The target is a bacterial short-chain dehydrogenase: MAGELGGADVAVAVEADVTSEAAVAAAVRRAVLAFGGVDLVVNNAGLSISKPLLETTEADWDLQHDVMAKGSFLVSRAAVRVMTAQGMGGDIVYISSKNSLFAGPDNVAYGAAKADQAHQVRLLAAELGGHGIRVNGVNPDGVVRGSGIFAGGWGAQRAAVYGVPEERLGEFYAQRTLLKREVLPEHVANAVLVLTGGELSHTTGLHIPVDAGVAAAFLR

The starting design is a 93-residue minibinder: MNSFKLLKELLREAEKRLSKKSKNFESILELVKEVKEDYYEIVMDLGRSPKNWEEFVKIWKILEEKYKDNPNYKEFSEVFKEIVKERGKSIED

Co-folded model of the target and the binder:
């Protein structure tokens, strides 16, 4: 199974299994040798298996936690080793989910893994601030087109849960938002650019929703 | 100082010049790859990059010791020292 070393600027096509510490270390080493360092990492590897609790197997649970919870930890730790050695600070961005906070149906393993990632953001922001490393998250919802999560058959599973045709899933998500707009990968990328572009230099530990307004997921 | 980026730039310039002048360029490319990898390992073992040129030279001297008997090192070293000198620095004692 191949994972992705997170980052908008990752230009090297490296086969990296984010669940393997050795593979992550090799990918980070390769990136440093190719680019002269690492100053931004985006934890974006993810997958979802949508099942009722009683149908969620141990393997379903382990896979999602290995990729999202453990994988993001391994990537962040490897990146931080380089960033602290560089001594120039850096940015870590987690692509999380509204499901880190909002309880959706048939989603216990995914939602728990995303809650883990969301709390990693807070824990690492607190620990790494003294190194000039900021840690923030982006909480998208309903990113259907161009999303790796939907490409793995997840879209059909989710469409079945909501009782809509798969090709209408994006419209379904748009209709339930306050802005009535579909969220695309470019909207998530834009939030990452804002977080890391220098104008939010005093922001760490923040999660930014990119969901066109999902009121049920508003912070209380 | 981001010394990974500094070393990458210095080595890229050395490769550029040696590709035009050296009959042993392919072997020198292998040496350059090994130098980059060794430098990475030293910095990661230390847990920090050199703060200034003096500290960079200390690390470089460690690398030189490993490669002083490599038949391609002399040709590479001469070009590398020229590049360093052009930037107003020195690695010779």
């Amino acid at each position: 199974m191949a994972g992705e070393l997170g980052g908008a600027d990752v230009a090297v096509a490296v086969e990296a299994d984010v669940t393997s510490e050795a593979a992550v270390a090799a990918a980070v080493r390769r990136a440093v040798l190719a680019f002269g360092g690492v100053d931004l990492v985006v934890n974006n590897a993810g997958l979802s298996i949508s099942k009722p609790l009683l149908e969620t197997t141990e393997a379903d649970w382990d896979l999602q936690h290995d990729v999202m919870a453990k994988g993001s930890f391994l990537v962040s730790r490897a990146a931080v080793r380089v960033m602290t050695a560089q001594g120039m600070g850096g940015d870590i961005v987690y692509i999380s989910s509204k499901n880190s906070l909002f309880a959706g149906p048939d989603n216990v393993a995914y939602g728990a893994a995303k809650a883990d990632q969301a709390h990693q953001v807070r824990l690492l922001a607190a620990e790494l601030g003294g190194h000039g490393i900021r840690v923030n998250g982006v909480n998208p919802d309903g990113v259907v087109r161009g999303s790796g999560i939907f490409a793995g058959g997840w879209g059909a599973q989710r469409a079945a849960v909501y009782g809509v045709p798969e090709e209408r899933l994006g419209e379904f998500y748009a209709q339930r938002t306050l802005l009535k707009r579909e969220v695309l990968p470019e909207h998530v990328a834009n939030a990452v650019l804002v977080l890391t572009g220098g104008e939010l230099s005093h922001t760490t530990g923040l999660h930014i929703p990119v969901d066109a307004g999902v009121a049920a997921a508003f912070l209380r | 100082m981001n010394s990974f980026k500094l070393l990458k730039e210095l080595l890229r310039e050395a490769e550029k010049r040696l590709s035009k002048k050296s009959k042993n360029f392919e072997s020198i490319l292998e040496l350059v790859k090994e130098v980059k990898e060794d430098y990475y390992e030293i910095v990661m073992d230390l847990g920090r990059s050199p703060k200034n040129w003096e500290e960079f030279v200390k690390i470089w001297k460690i690398l030189e010791e490993k490669y002083k008997d490599n038949p391609n090192y002399k040709e590479f070293s001469e070009v590398f020292k020229e590049i360093v000198k052009e930037r107003g620095k020195s690695i010779e004692d």

All structures and binding effects here are computed predictions, not measurements.

The binder's first helix lies against target residues V32 to G36. Its second helix meets target R29, V32, R81 and V82, and the following loop hydrogen-bonds to target A85. Substitutions are always in the binder, and each variant is compared with the template, the best design so far.

## Variant 1

Problem: Binder N2 hydrogen-bonds to target G36's backbone and rests on M88. V43 and R48 graze target A85, to which S49 hydrogen-bonds. What do N2Q, V43A, R48A and S49T do?

Solution: The variant scores far below the template, with no reliable pose. Reshaping residues 2 and 49 may upset their hydrogen bonds.

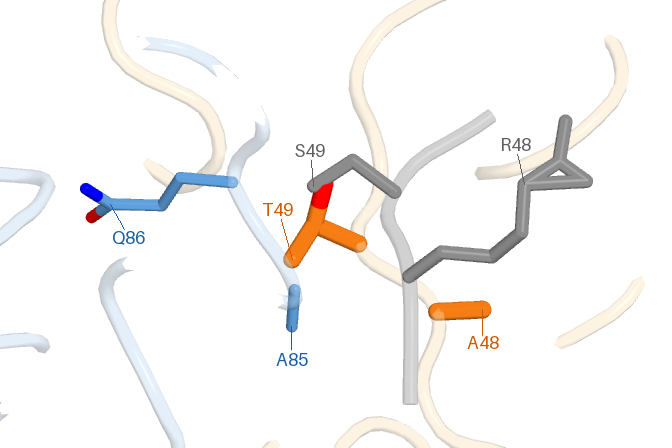
S49T and R48A near target A85 and Q86, with old side chains gray, new ones orange and target residues blue. Each close-up shows one of several predicted models, with close polar atoms joined by dashes; some don't hold up in repeat predictions, and the text doesn't count them.

## Variant 2

Problem: Binder Y40 lies on target R29 and V32, and M44 on R81 and V82. G47 skims T84 and A85, beside S49's hydrogen bonds. How do Y40D, M44D, G47L and S49P fare?

Solution: Binding is much less likely, by the model, which cannot place the binder confidently. Aspartates probably cover valines poorly, and proline has no backbone NH to donate.

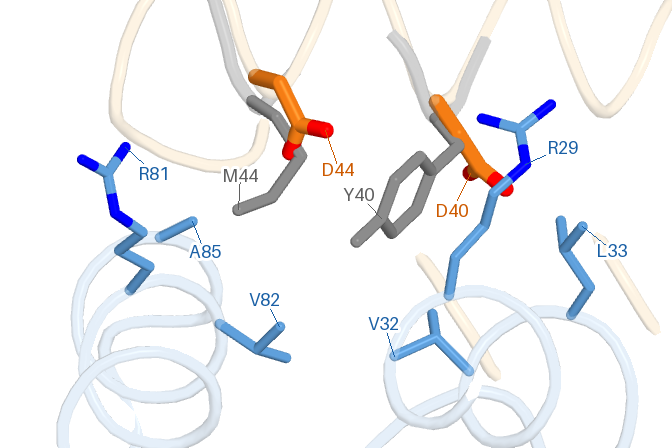
M44D and Y40D, overlaid on the template's pose, near target R29, V32, R81 and V82.

## Variant 3

Problem: Binder N2 and K8 hydrogen-bond to target G36 and A34, respectively. E37 forms a salt bridge with target R29, which Y40 also touches. What follows from N2E, K8I, E37Y and Y40Q?

Solution: They are predicted to destabilize the complex severely. No dependable pose emerges, perhaps because polar contacts and aromatic packing are disturbed together.

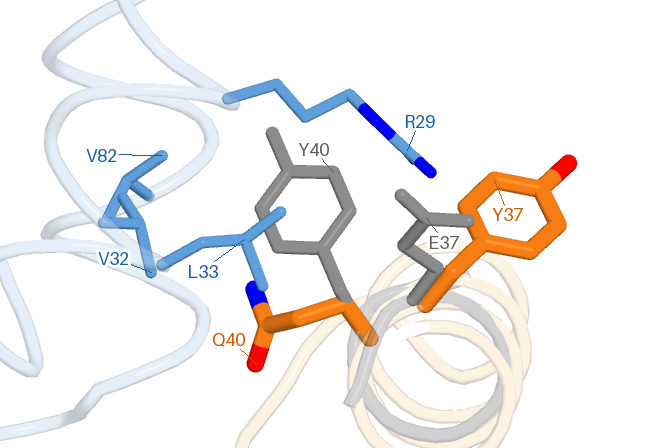
Y40Q and E37Y, overlaid on the template's pose, near target R29, V32 and L33.

## Variant 4

Problem: Binder K8 contacts target A34 and F35, and M44 covers R81 and V82. I62 and I83 have no lasting target contact. What about K8R, M44I, I62L and I83V?

Solution: The variant underperforms badly in silico, leaving its placement uncertain. Branched isoleucine may lack methionine's reach, or the binder's own packing may suffer.

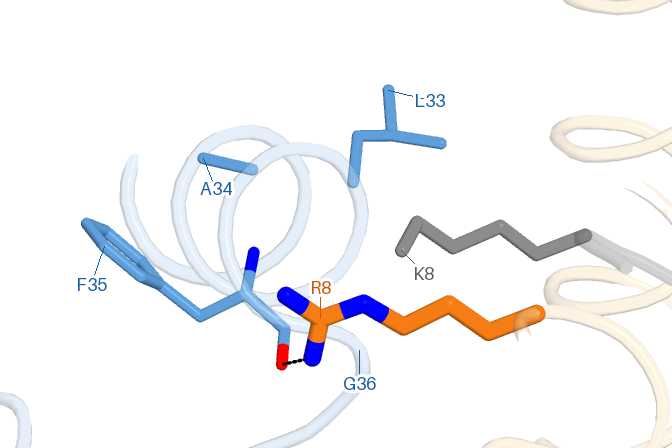
K8R beside target A34, F35 and G36.

## Variant 5

Problem: Binder F4 sits against target V32, G36 and Q86, and K5 pairs backbones with G36. E37 and E41 form salt bridges with R29. What happens with F4H, K5T, E37A and E41D?

Solution: The set is predicted to be very harmful, and no pose is trustworthy. A more polar ring and less acidic reach toward R29 could both contribute.

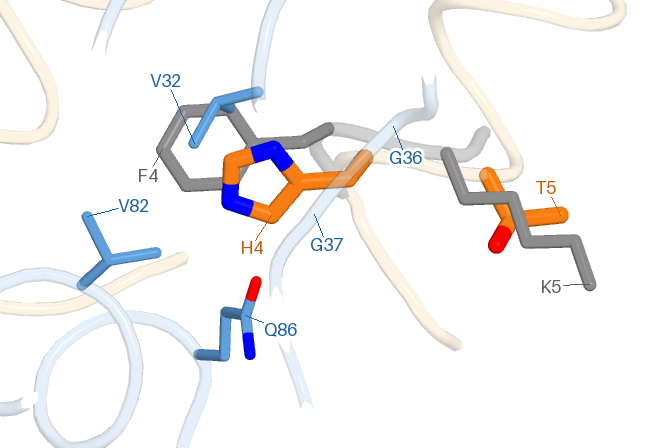
F4H and K5T, overlaid on the template's pose, near target V32, G36 and Q86.

## Variant 6

Problem: Binder F4 and Y40 share target V32, while K36 brushes L33 and R48 brushes A85. Where do F4L, K36R, Y40F and R48Y lead?

Solution: They score far below the template, without a credible pose. Hydrophobicity alone may not suffice at 4 and 40, though neither change is isolated.

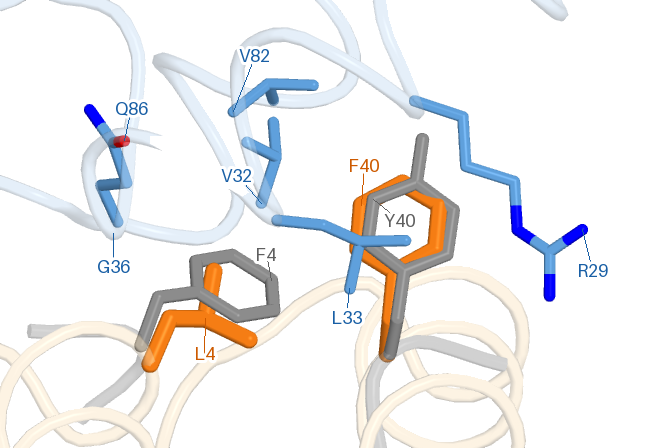
Y40F and F4L around target R29, V32 and Q86.

## Variant 7

Problem: Binder N2 and K8 hydrogen-bond to the target's backbone, and E37 and E41 pair with its R29. What comes of N2Q, K8E, E37R and E41Q?

Solution: This variant is far less likely to bind, by the model. Its position is unresolved, plausibly because R29 loses its acidic partners and faces another arginine.

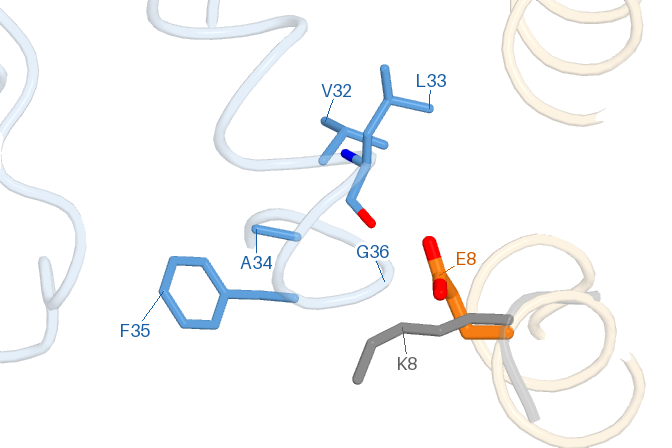
K8E, overlaid on the template's pose, near target A34 and F35.

## Variant 8

Problem: Binder F4 touches target G36, E37 and E41 engage R29, and M44 covers V82. How does the complex respond to F4Y, E37R, E41R and M44Q?

Solution: Strong destabilization is predicted, with no convincing pose. Repulsion between the new arginines and R29 is one likely cause.

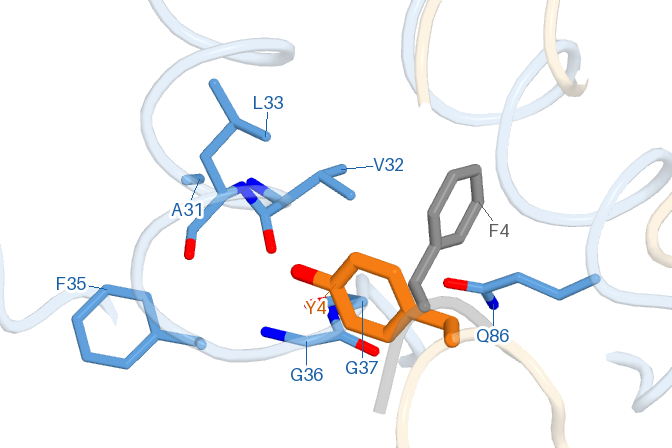
F4Y, overlaid on the template's pose, near target V32, G36 and Q86.

## Variant 9

Problem: Binder N2 hydrogen-bonds to target G36 and leans on M88. What does N2R do alone?

Solution: It outperforms the template in silico and replaces it. R2 trades the earlier contacts for a salt bridge with target D39. Arginine's length and positive charge probably suit this acidic loop residue.

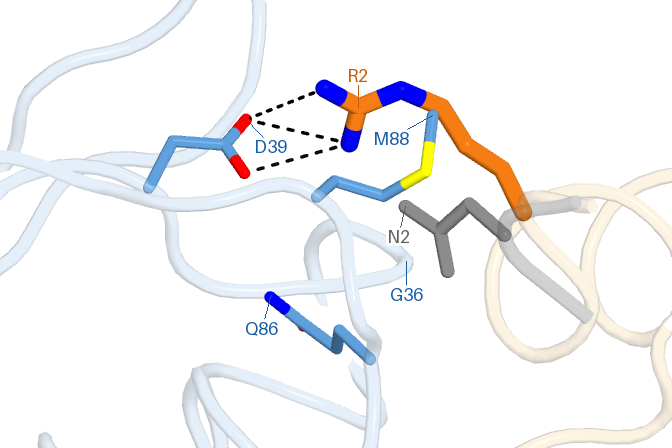
N2R near target G36, D39 and M88.

## Variant 10

Problem: Binder Y40 now lies across target R29, V32 and L33. What is the effect of Y40H?

Solution: This single substitution is predicted to be very harmful, and the pose becomes unreliable. The smaller, more polar ring probably covers this largely nonpolar patch poorly.

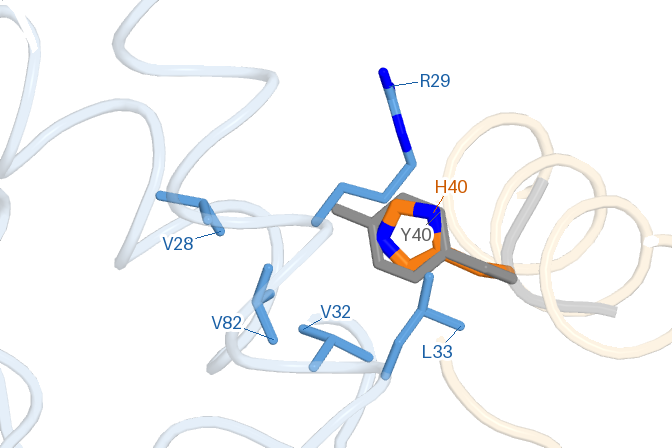
Y40H against target R29, V32 and L33.

## Variant 11

Problem: Binder K36 only grazes target L33, while N52 and P71 make no steady target contact. How do K36G, N52S and P71K compare?

Solution: The variant scores above the template and takes its place. Binder G36 still grazes L33, the other two gain no contacts, and K8 loses its hydrogen bond to target A34. These contacts do not explain the improvement.

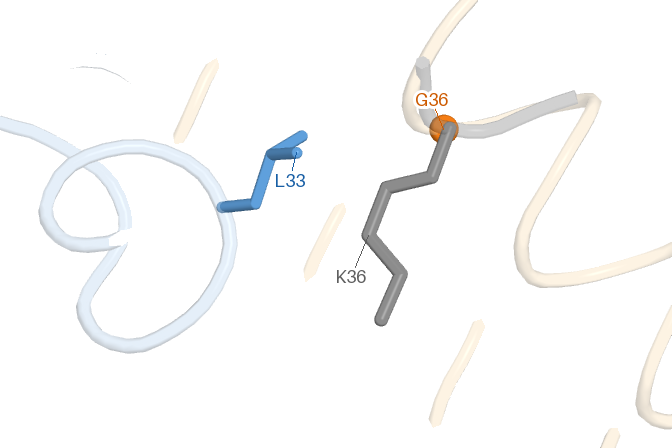
K36G beside target L33.

## Variant 12

Problem: Binder M1 brushes target Q86, while L6, K51 and N72 have no lasting target contact. What results from M1F, L6V, K51R and N72Y?

Solution: The variant is more likely to bind, by the model, and becomes the template. R51 hydrogen-bonds to the backbone of target A85 and Q86, and F1 skims M88. Binder R12 gains a hydrogen bond to target A34, K8 reaches target G36, and Y40 reaches V82. Arginine suits exposed carbonyls at a helix end, but K51R cannot be credited alone.

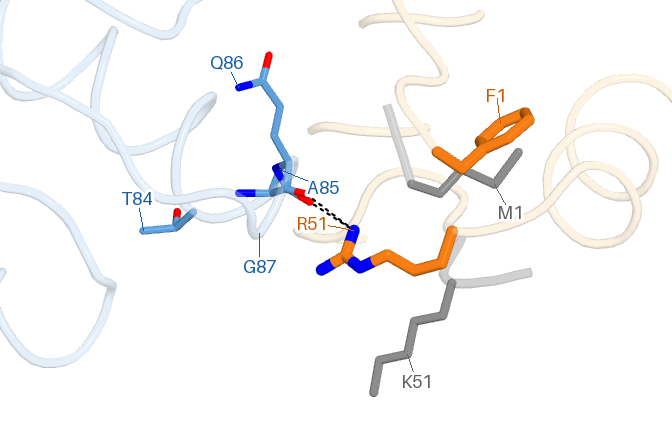
K51R and M1F near target A85, Q86 and G87.

## Variant 13

Problem: Binder S3 has no steady contact with the target. What does S3A do?

Solution: It is predicted to be harmless, scoring about level with the template, which stays. A3 also makes no steady contact, although binder E37 gains packing on target L33.

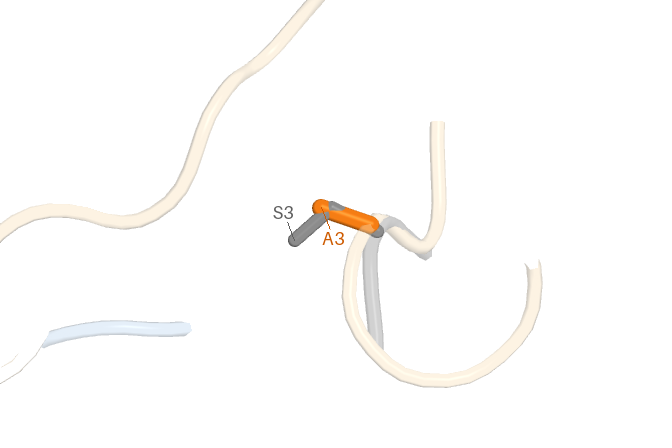
S3A, with no target residue near enough to draw.

## Variant 14

Problem: Binder E37 rests on target R29, and E41 forms a salt bridge with it. R48 grazes A85, where S49 hydrogen-bonds. How do E37W, E41D, R48L and S49L perform?

Solution: They underperform by a wide margin in silico. W37 covers R29 and L33, D41 keeps the salt bridge, and L48 loses contact. L49 packs against A85 and Q86, but hydrogen bonds from 49 and R51 to A85 vanish, as does F4's contact with Q86. Nonpolar bulk seems a poor exchange for those bonds.

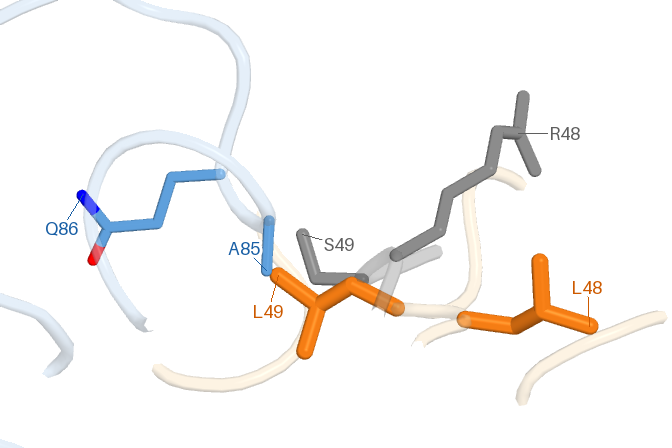
S49L and R48L near target A85 and Q86.

## Variant 15

Problem: Binder R2 pairs with target D39 and touches M88. K5 bonds to target G36, E41 to R29 and S49 to A85. What do R2E, K5Y, E41K and S49E bring?

Solution: They are predicted to destabilize the complex greatly, and no firm pose remains. The charge reversals at 2 and 41 probably turn attraction into repulsion.

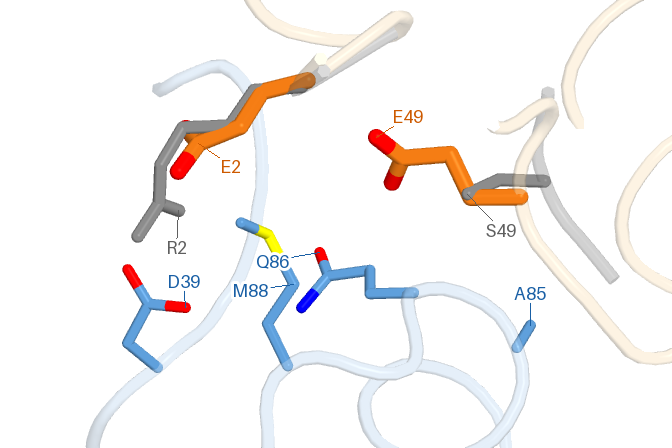
S49E and R2E, overlaid on the template's pose, near target D39, A85 and M88.

## Variant 16

Problem: Binder L7 skims target L33, E37 lies on R29, and Y40 spans R29, V32 and V82. What happens with L7S, E37D and Y40I?

Solution: The variant falls far below the template in score, its placement in doubt. Isoleucine may be too compact to span tyrosine's patch, though the other substitutions could contribute.

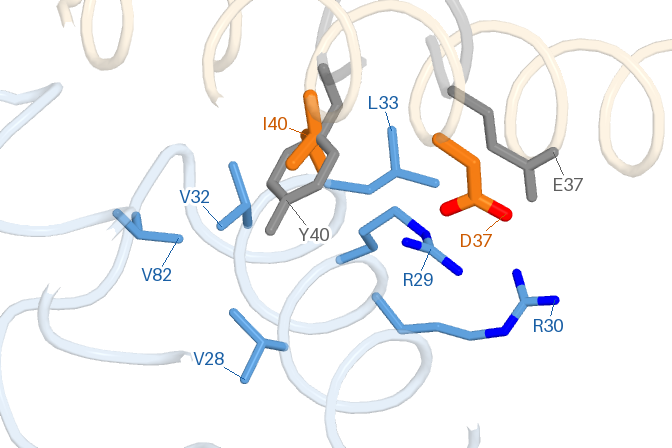
Y40I and E37D near target R29, V32 and V82.

## Variant 17

Problem: Binder R2 engages target D39 and M88, binder G36 brushes L33, and S49 hydrogen-bonds to A85. What follows from R2F, G36A and S49D?

Solution: Binding is less likely, by the model. F2 keeps M88 but loses the salt bridge, and D49 keeps only the backbone-to-backbone bond. Binder A36 and F4 now pack on L33, and D45 pairs with target R81. However, F4 leaves Q86, K5 loses packing on target G36, and R12 releases A34. The lost polar contacts may outweigh the gains.

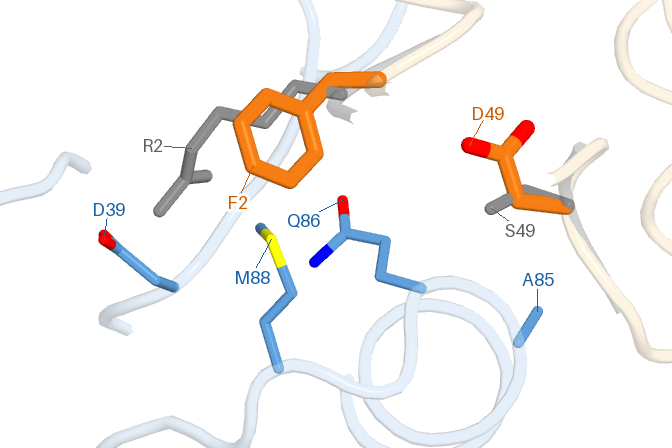
S49D and R2F near target D39, A85 and M88.

## Variant 18

Problem: Binder F4 contacts target V32, G36 and Q86. R12 hydrogen-bonds to A34, and the binder's own G36 grazes L33. How do F4L, R12I and G36P fare?

Solution: They are predicted to be highly harmful, yielding no reliable pose. Proline may distort the second helix, leucine lacks the ring, and isoleucine's side chain cannot hydrogen-bond.

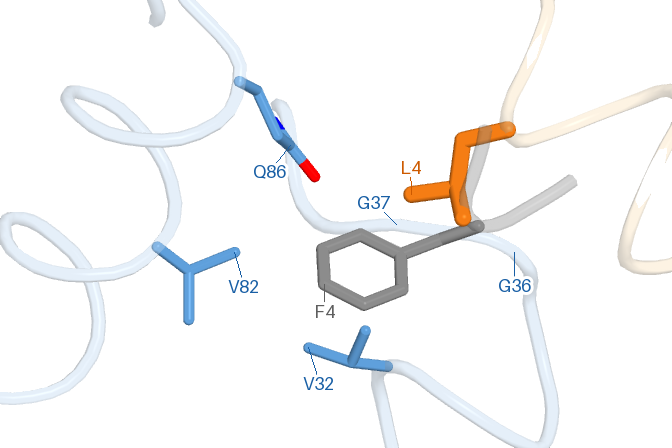
F4L, overlaid on the template's pose, near target V32, G36 and Q86.

## What the target wants

The best design is variant 12: FRSFKVLKELLREAEKRLSKKSKNFESILELVKEVGEDYYEIVMDLGRSPRSWEEFVKIWKILEEKYKDNKYYKEFSEVFKEIVKERGKSIED

It carries M1F, N2R, L6V, K36G, K51R, N52S, P71K and N72Y, and scores far above the start, with a confidently predicted interface.

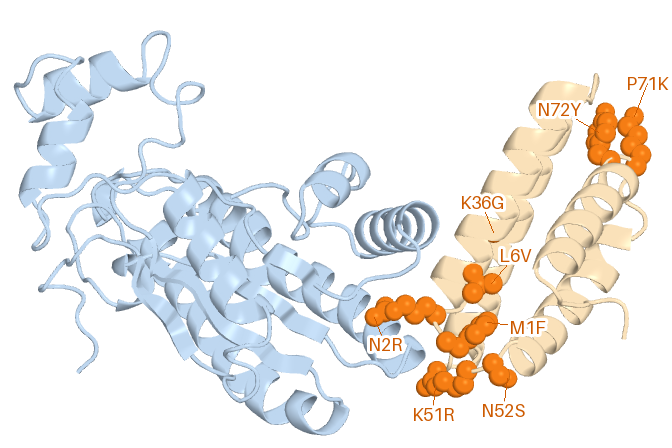
The final complex, with the target pale blue, the binder pale orange and the changed side chains as orange spheres.

The predictions favor a nonpolar center around target V32 and V82, covered by binder F4, Y40 and M44. Tyrosine at 40 has the firmest support, since Y40H alone is predicted to be very harmful; the other two were changed only in groups.

Around that center, they favor arginine at binder position 2 for target D39, and glutamates at 37 and 41 beside target R29. Binder K5, R12, S49 and R51 hydrogen-bond to the target's backbone, while K8 packs on target F35 and G36.

They disfavor reversing the charges facing D39 and R29, shrinking the aromatic residues, and replacing serine 49, though most of this evidence comes from combined substitutions.